Researcher: The target is a putative aminopeptidase from Gammaproteobacteria, or possibly one domain of it: MEEKTIVPDNYPELRLVCWHRDPKKPITEEQAFGIYERNWRYIDTEKLSGSEKALINRLTKQYGSGVING

The starting binder is a nanobody: QVQLQESGGGLVQAGGSLRLSCAVSGSLSSFGAVGWYRQAPGKQREFVASIRRDGGTLYRDSVKGRFTISRDNAKNTVYLQMNSLKPEDTAVYYCNAIRYEDDDYDNYEEYWGQGTQVTVSS

Computed backbone of the complex, before any changes:
Amino acid sequence: MEEKTIVPDNYPELRLVCWHRDPKKPITEEQAFGIYERNWRYIDTEKLSGSEKALINRLTKQYGSGVING
Amino acid sequence: QVQLQESGGGLVQAGGSLRLSCAVSGSLSSFGAVGWYRQAPGKQREFVASIRRDGGTLYRDSVKGRFTISRDNAKNTVYLQMNSLKPEDTAVYYCNAIRYEDDDYDNYEEYWGQGTQVTVSS
Repeated sequence: MEEKTIVPDNYPELRLVCWHRDPKKPITEEQAFGIYERNWRYIDTEKLSGSEKALINRLTKQYGSGVING
Repeated sequence: QVQLQESGGGLVQAGGSLRLSCAVSGSLSSFGAVGWYRQAPGKQREFVASIRRDGGTLYRDSVKGRFTISRDNAKNTVYLQMNSLKPEDTAVYYCNAIRYEDDDYDNYEEYWGQGTQVTVSS
């Protein structure tokens, strides 16, 4: 079974909070949500691109019940 | 017990250079990644640069091209060479190290140093 994946290097803020892992290796959507949530205090929400905002909104609805808690 | 000791901070004029060192107790190669954060007064601590055990590096955009991270496993030390320093680089710089349980990137131990002050005068 193939899971939908996210390449952190394609998303500027995710890339920075993934500094300790290879940003070119795909991660699952659930992992990406967990990384955003765990590192929310480091995310510069005013710098988010439209595509990264859309990703975060989608992940939050799917894994966070519409709420992100850092 | 893991200890990280930063050094190399100080006062420098804008345009100058400093090299920060982070000495790691034990073996540097046991850490999956080592990086630098910084915190200016009244601001959030922010990521600056990192180097992974596989040699991969990452930089915050505002320092890319000016800062270079490197490591010397024989000396168990990670370096941050900071060139073309600007007053906005003024901050306490913290070394941060990550040790994984096997290859579990979601289960890791995180260690911080005490910080070293960098002050860039205009």

Where do they meet?

Modeller: Every structure and outcome here is computed, not measured. Numbering runs sequentially along each chain, without an antibody scheme. The site centres on target Trp19 and His20. Binder Ala33 and Ile98 touch both, while Tyr37, Phe47, Ser50 and Leu58 surround the tryptophan and Tyr100 hydrogen-bonds to the histidine. Binder Asp61 and Asp106 form salt bridges with target Arg15 and Arg21, respectively.

Researcher: The first candidate combines Ala33Phe in CDR1 with Ile98Met in CDR3. How does it fare?

Modeller: It ranks lower than the start. Both original side chains rest against target Trp19 and His20, whereas the variant has no reliable placement. A bulky phenyl ring may crowd that spot, but the swaps cannot be judged separately.

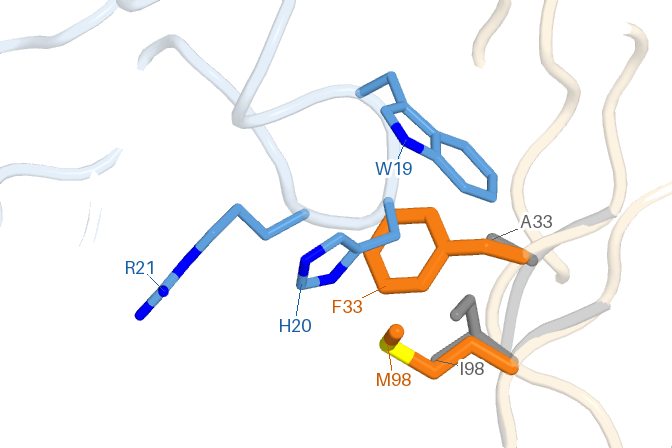
Ala33Phe and Ile98Met are overlaid on the earlier pose near target Trp19, His20 and Arg21, with old side chains gray, new ones orange and target residues blue. Here and below, any dashes link polar atoms that lie close in one sampled model; the description keeps to bonds found in a majority of the models.

Researcher: What about Gly35Ser in CDR1?

Modeller: That is expected to reduce affinity. The glycine just grazes target Trp19, and with serine the complex becomes uncertain. There may be no room for even a small polar side chain.

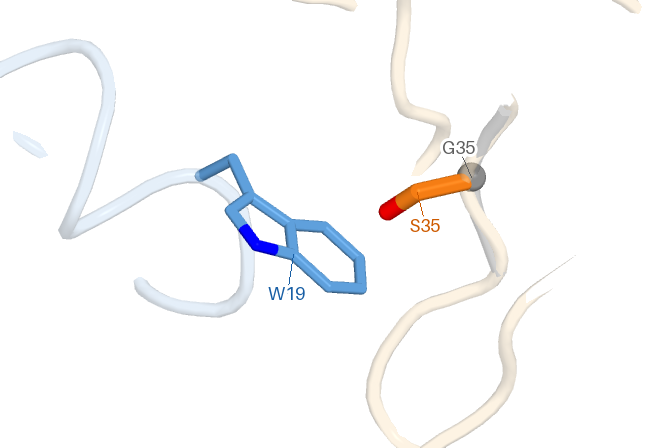
Gly35Ser is overlaid on the earlier pose beside target Trp19.

Researcher: And Leu58Asp in CDR2 with Tyr100Ser in CDR3?

Modeller: The modelled interface deteriorates. Leucine lies against target Arg15, Leu16 and Trp19, and tyrosine hydrogen-bonds to both the backbone and side chain of target His20. No dependable arrangement replaces these contacts. Either putting charge on a greasy patch or removing the tyrosine's reach could be responsible.

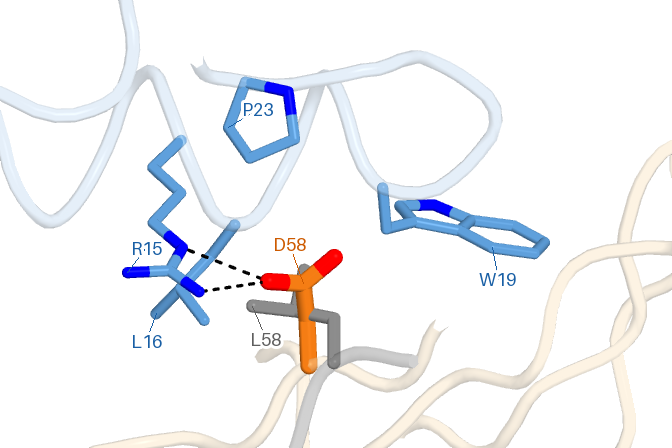
Leu58Asp is shown with target Arg15, Leu16, Trp19 and Pro23.

Researcher: What does Ala33Asp do alone?

Modeller: This candidate is expected to be a weaker binder, and how it docks is unclear. Alanine's methyl group tucks against target Trp19 and His20, where a carboxylate would probably be costly to bury.

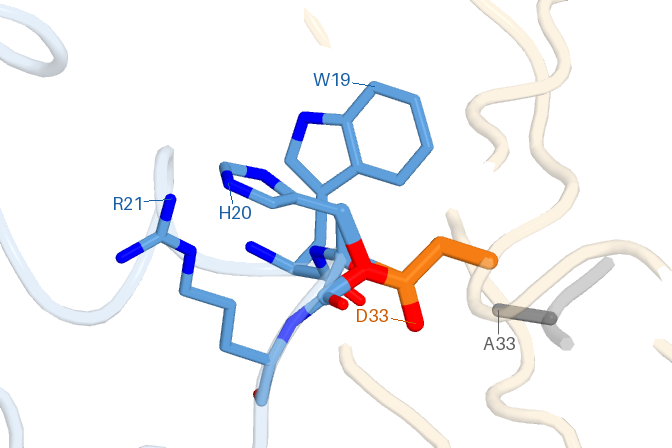
Ala33Asp appears beside target Trp19, His20 and Arg21.

Researcher: How about Arg52Phe in CDR2?

Modeller: It ranks lower. Arginine runs along target His20, Arg21 and Asp22, but the phenylalanine variant finds no convincing fit. A rigid hydrophobic ring may suit this polar stretch poorly.

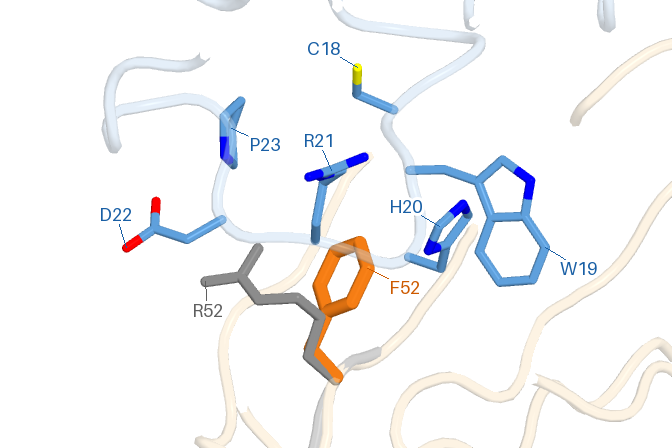
Arg52Phe is superimposed on the earlier pose along target Cys18 through Pro23.

Researcher: What happens with Tyr105Asp in CDR3?

Modeller: The ranking is essentially unchanged, so the start remains the current lead. Tyrosine's contact with target Arg21 gives way to a salt bridge with target Lys25, apparently an even trade.

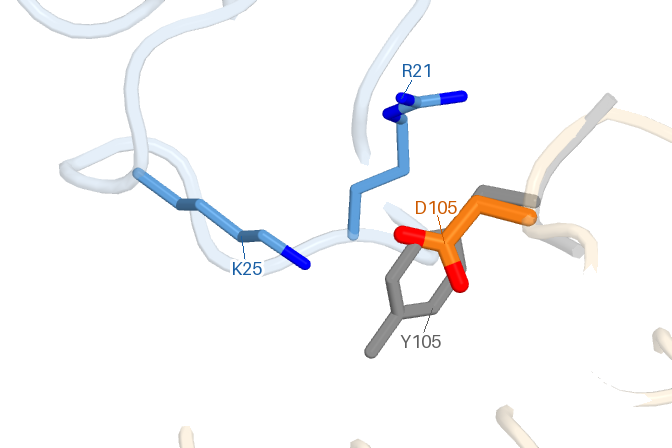
Tyr105Asp is shown with target Arg21 and Lys25.

Researcher: And Ala33Leu together with Tyr100Phe?

Modeller: The pair is expected to reduce affinity, and leaves the binding geometry unresolved. Leucine adds bulk where alanine meets target Trp19 and His20, while phenylalanine lacks the hydroxyl that tyrosine can offer that histidine. Either could matter.

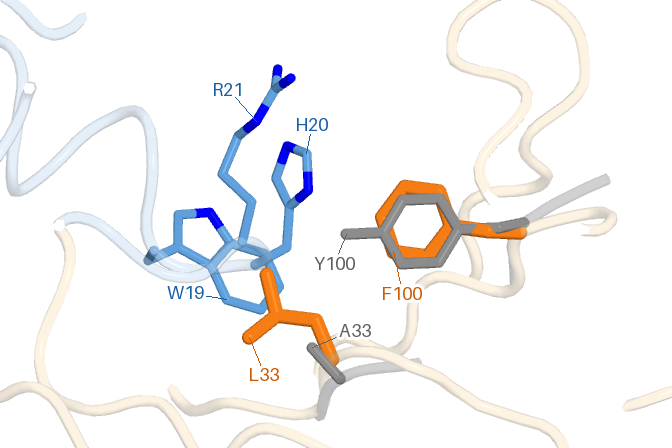
Tyr100Phe and Ala33Leu are laid onto the earlier pose near target Trp19, His20 and Arg21.

Researcher: What does Arg52Asn give?

Modeller: It ranks about level with the current lead and is not kept. Asparagine makes no lasting contact in place of arginine's. Binder Ser50 and Tyr100 also each lose a hydrogen bond, and Leu58 leaves target Leu16. The contacts don't explain why these losses are tolerated.

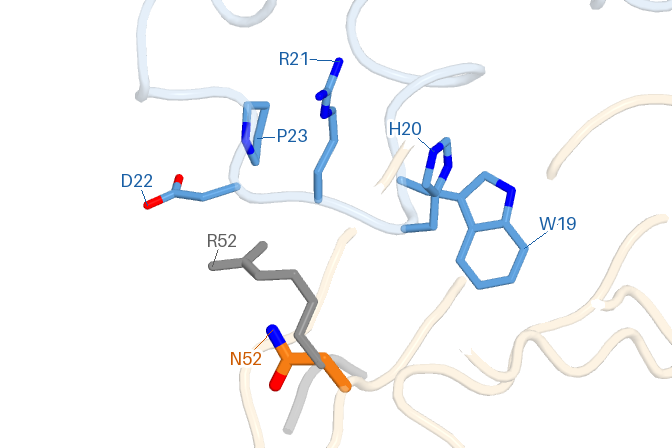
Arg52Asn appears alongside target Trp19 through Pro23.

Researcher: Suppose Arg52His comes with Tyr100Glu?

Modeller: The modelled interface deteriorates. Both original residues touch target His20, and without them the nanobody cannot be placed with confidence. Losing tyrosine's ring and hydrogen bonds is a plausible cause, though the new histidine may contribute.

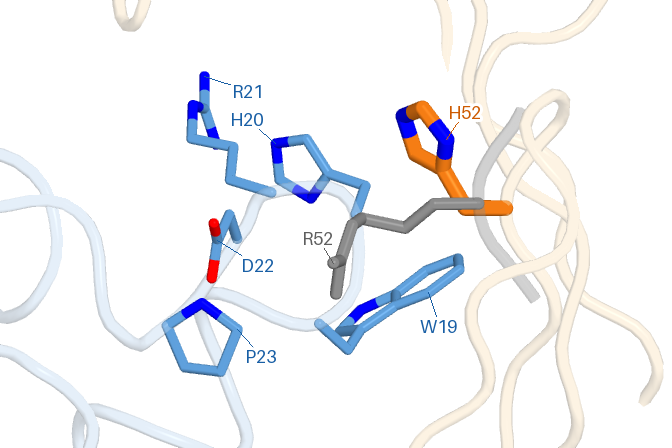
Arg52His is drawn with target Trp19 through Pro23.

Researcher: And Ala33Pro?

Modeller: It is expected to be a weaker binder. Alanine's fit against target Trp19 and His20 gives way to an ill-defined complex. Proline might crowd those rings or distort the binder's backbone.

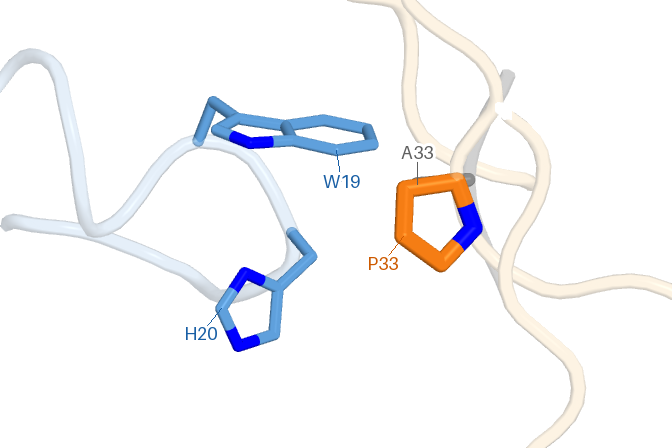
Ala33Pro is shown beside target Trp19 and His20.

Researcher: What about Tyr105Glu with Glu109Asp, both in CDR3?

Modeller: This candidate ranks higher and becomes the current lead. Glu105 keeps tyrosine's packing against target Arg21 and adds salt bridges to both Arg21 and Lys25. Being longer than aspartate, glutamate may span them more easily. Binder position 109 has no stable contact before or after, so Glu105 is the likelier contributor, although it is not isolated.

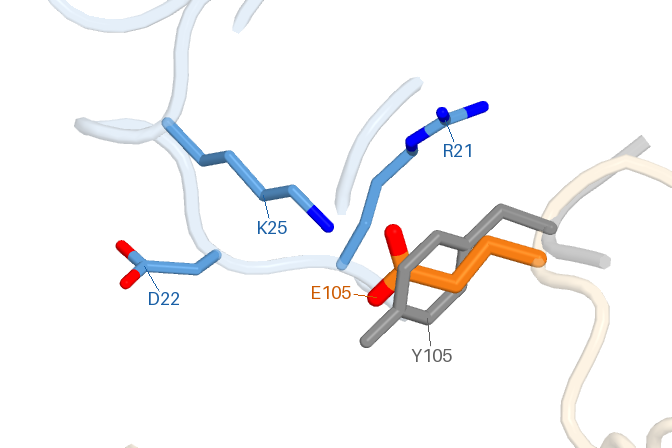
Tyr105Glu appears with target Arg21, Asp22 and Lys25.

Researcher: On that background, what do Ala33Gly and the CDR3 swap Glu110Asp do?

Modeller: The modelled interface improves, and both are carried forward. Glycine only brushes target Trp19, giving up alanine's packing, while Asp110 forms a salt bridge with target Arg38 that glutamate did not. Binder Arg60 now pairs with target Glu13, touches Leu16 and escapes the like charge of Lys47, and binder Gln44 gains a hydrogen bond to the backbone of target Ile43. Binder Tyr37 and Ser50 each lose some contact with target Trp19. The nanobody may be settling differently, but neither swap can take sole credit.

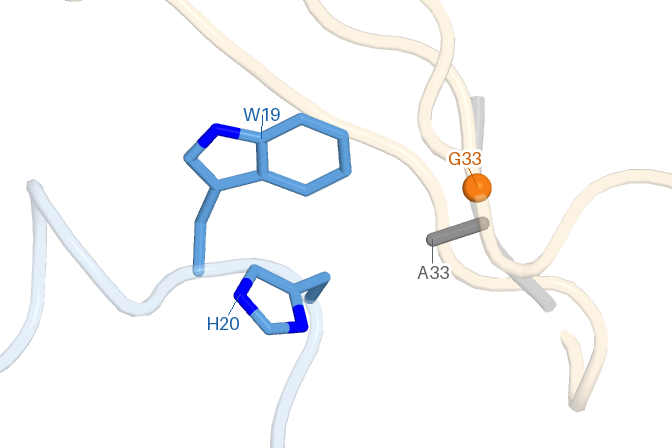
Ala33Gly is shown next to target Trp19 and His20.

Researcher: How does Tyr100Glu fare by itself?

Modeller: It is expected to reduce affinity. Glutamate still touches target His20 but loses tyrosine's hydrogen bonds to it, and a backbone hydrogen bond from binder Glu105 shifts from target Arg21 to His20. Simple contact seems insufficient at position 100.

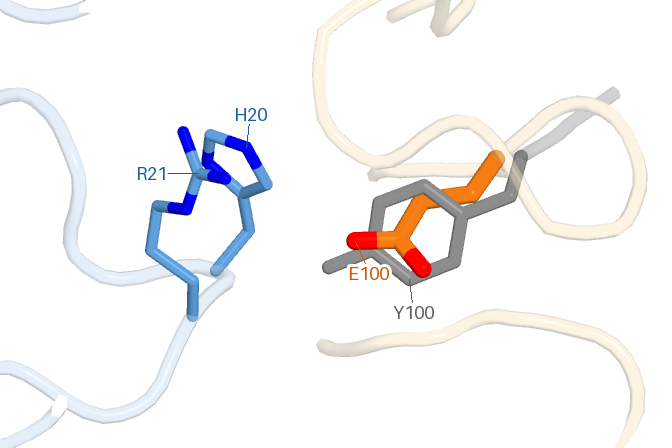
Tyr100Glu is drawn with target His20 and Arg21.

Researcher: And Gly32Ala in CDR1?

Modeller: That swap is expected to enhance affinity, and it joins the current lead. Neither residue engages the target consistently, so contacts offer no explanation. Alanine might steady the loop by restricting its backbone.

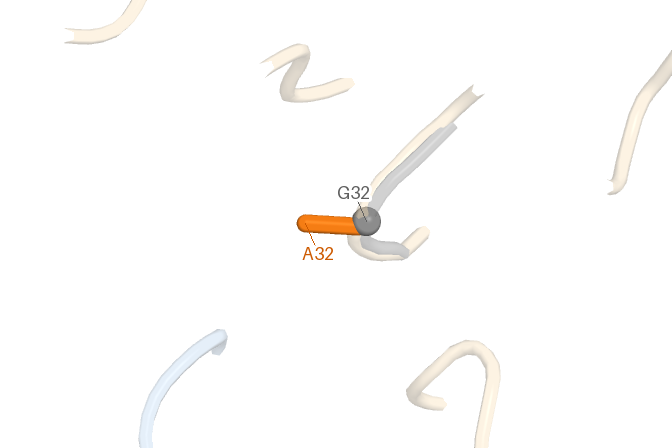
Gly32Ala is shown with no target residue near enough to draw.

Researcher: What about Asp106Lys in CDR3?

Modeller: It ranks far lower. Aspartate forms a salt bridge with target Arg21 and a hydrogen bond with Gln31, whereas lysine merely rests against Gln31. Binder Glu105 also loses its packing against target Arg21 and its bridge to Lys25. A positive charge facing this basic patch probably pushes the loop away.

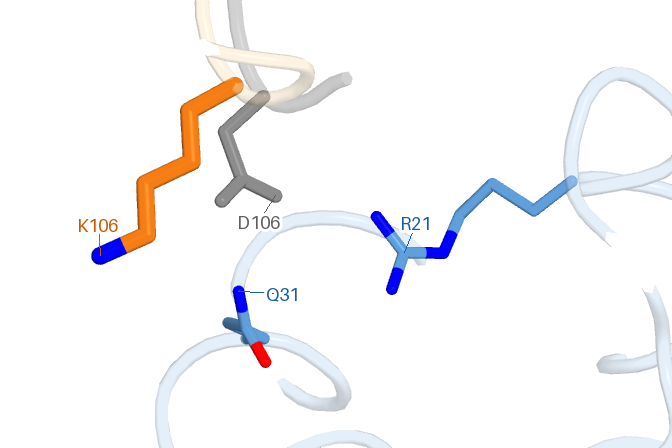
Asp106Lys appears beside target Arg21 and Gln31.

Researcher: And Leu58Pro with Asp106Ser?

Modeller: Predicted affinity is about the same, so the current lead stays. Proline gives up leucine's contacts apart from a faint one with target Trp19. Serine hydrogen-bonds to target Arg21 instead of forming a salt bridge, and binder Glu105 loses its bridge to target Lys25. Binder Arg52 may compensate, since it now lies against target Trp19 and hydrogen-bonds to its backbone.

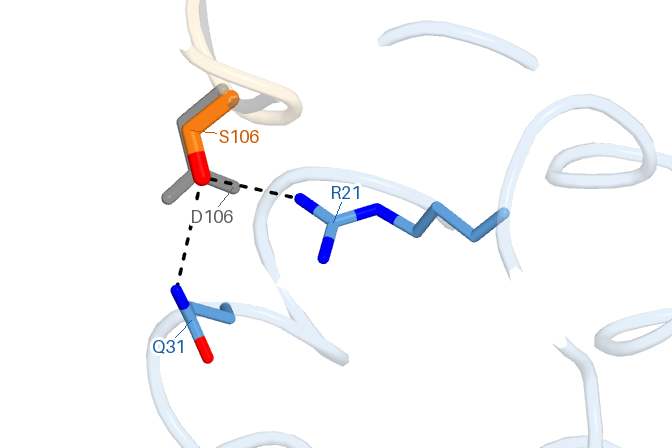
Asp106Ser is shown with target Arg21 and Gln31.

Researcher: Which design comes out best overall?

Modeller: The one carrying Gly32Ala, Ala33Gly, Tyr105Glu, Glu109Asp and Glu110Asp. It ranks far higher than the start, with a confidently predicted interface: QVQLQESGGGLVQAGGSLRLSCAVSGSLSSFAGVGWYRQAPGKQREFVASIRRDGGTLYRDSVKGRFTISRDNAKNTVYLQMNSLKPEDTAVYYCNAIRYEDDDEDNYDDYWGQGTQVTVSS

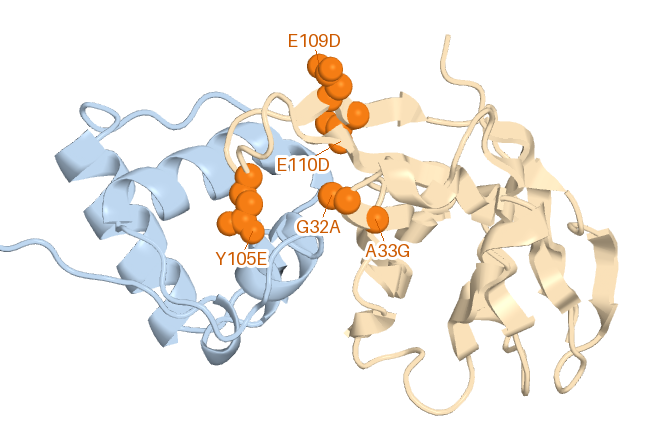
The final complex shows the target in pale blue and the binder in pale orange, with side chains that differ from the start as orange spheres.

Researcher: So what does this target want from a binder?

Modeller: The predictions favor an aromatic and hydrophobic cradle for target Trp19, built from binder Tyr37, Phe47, Leu58 and Ile98, with Tyr100 hydrogen-bonding to target His20. Around it they favor complementary charges: binder Glu105 and Asp106 facing the target's Arg21 and Lys25 patch, Asp110 facing target Arg38, Asp61 facing target Arg15, and Arg60 facing target Glu13. In CDR1 they prefer small residues, with alanine at 32 and glycine at 33 and 35.

They argue against anything larger than alanine at binder position 33, serine at 35, phenylalanine at 52, replacing Tyr100 and, especially, a positive charge at 106. Neutral serine is tolerated there, at least alongside Pro58, which suggests that avoiding repulsion matters more than keeping that particular salt bridge.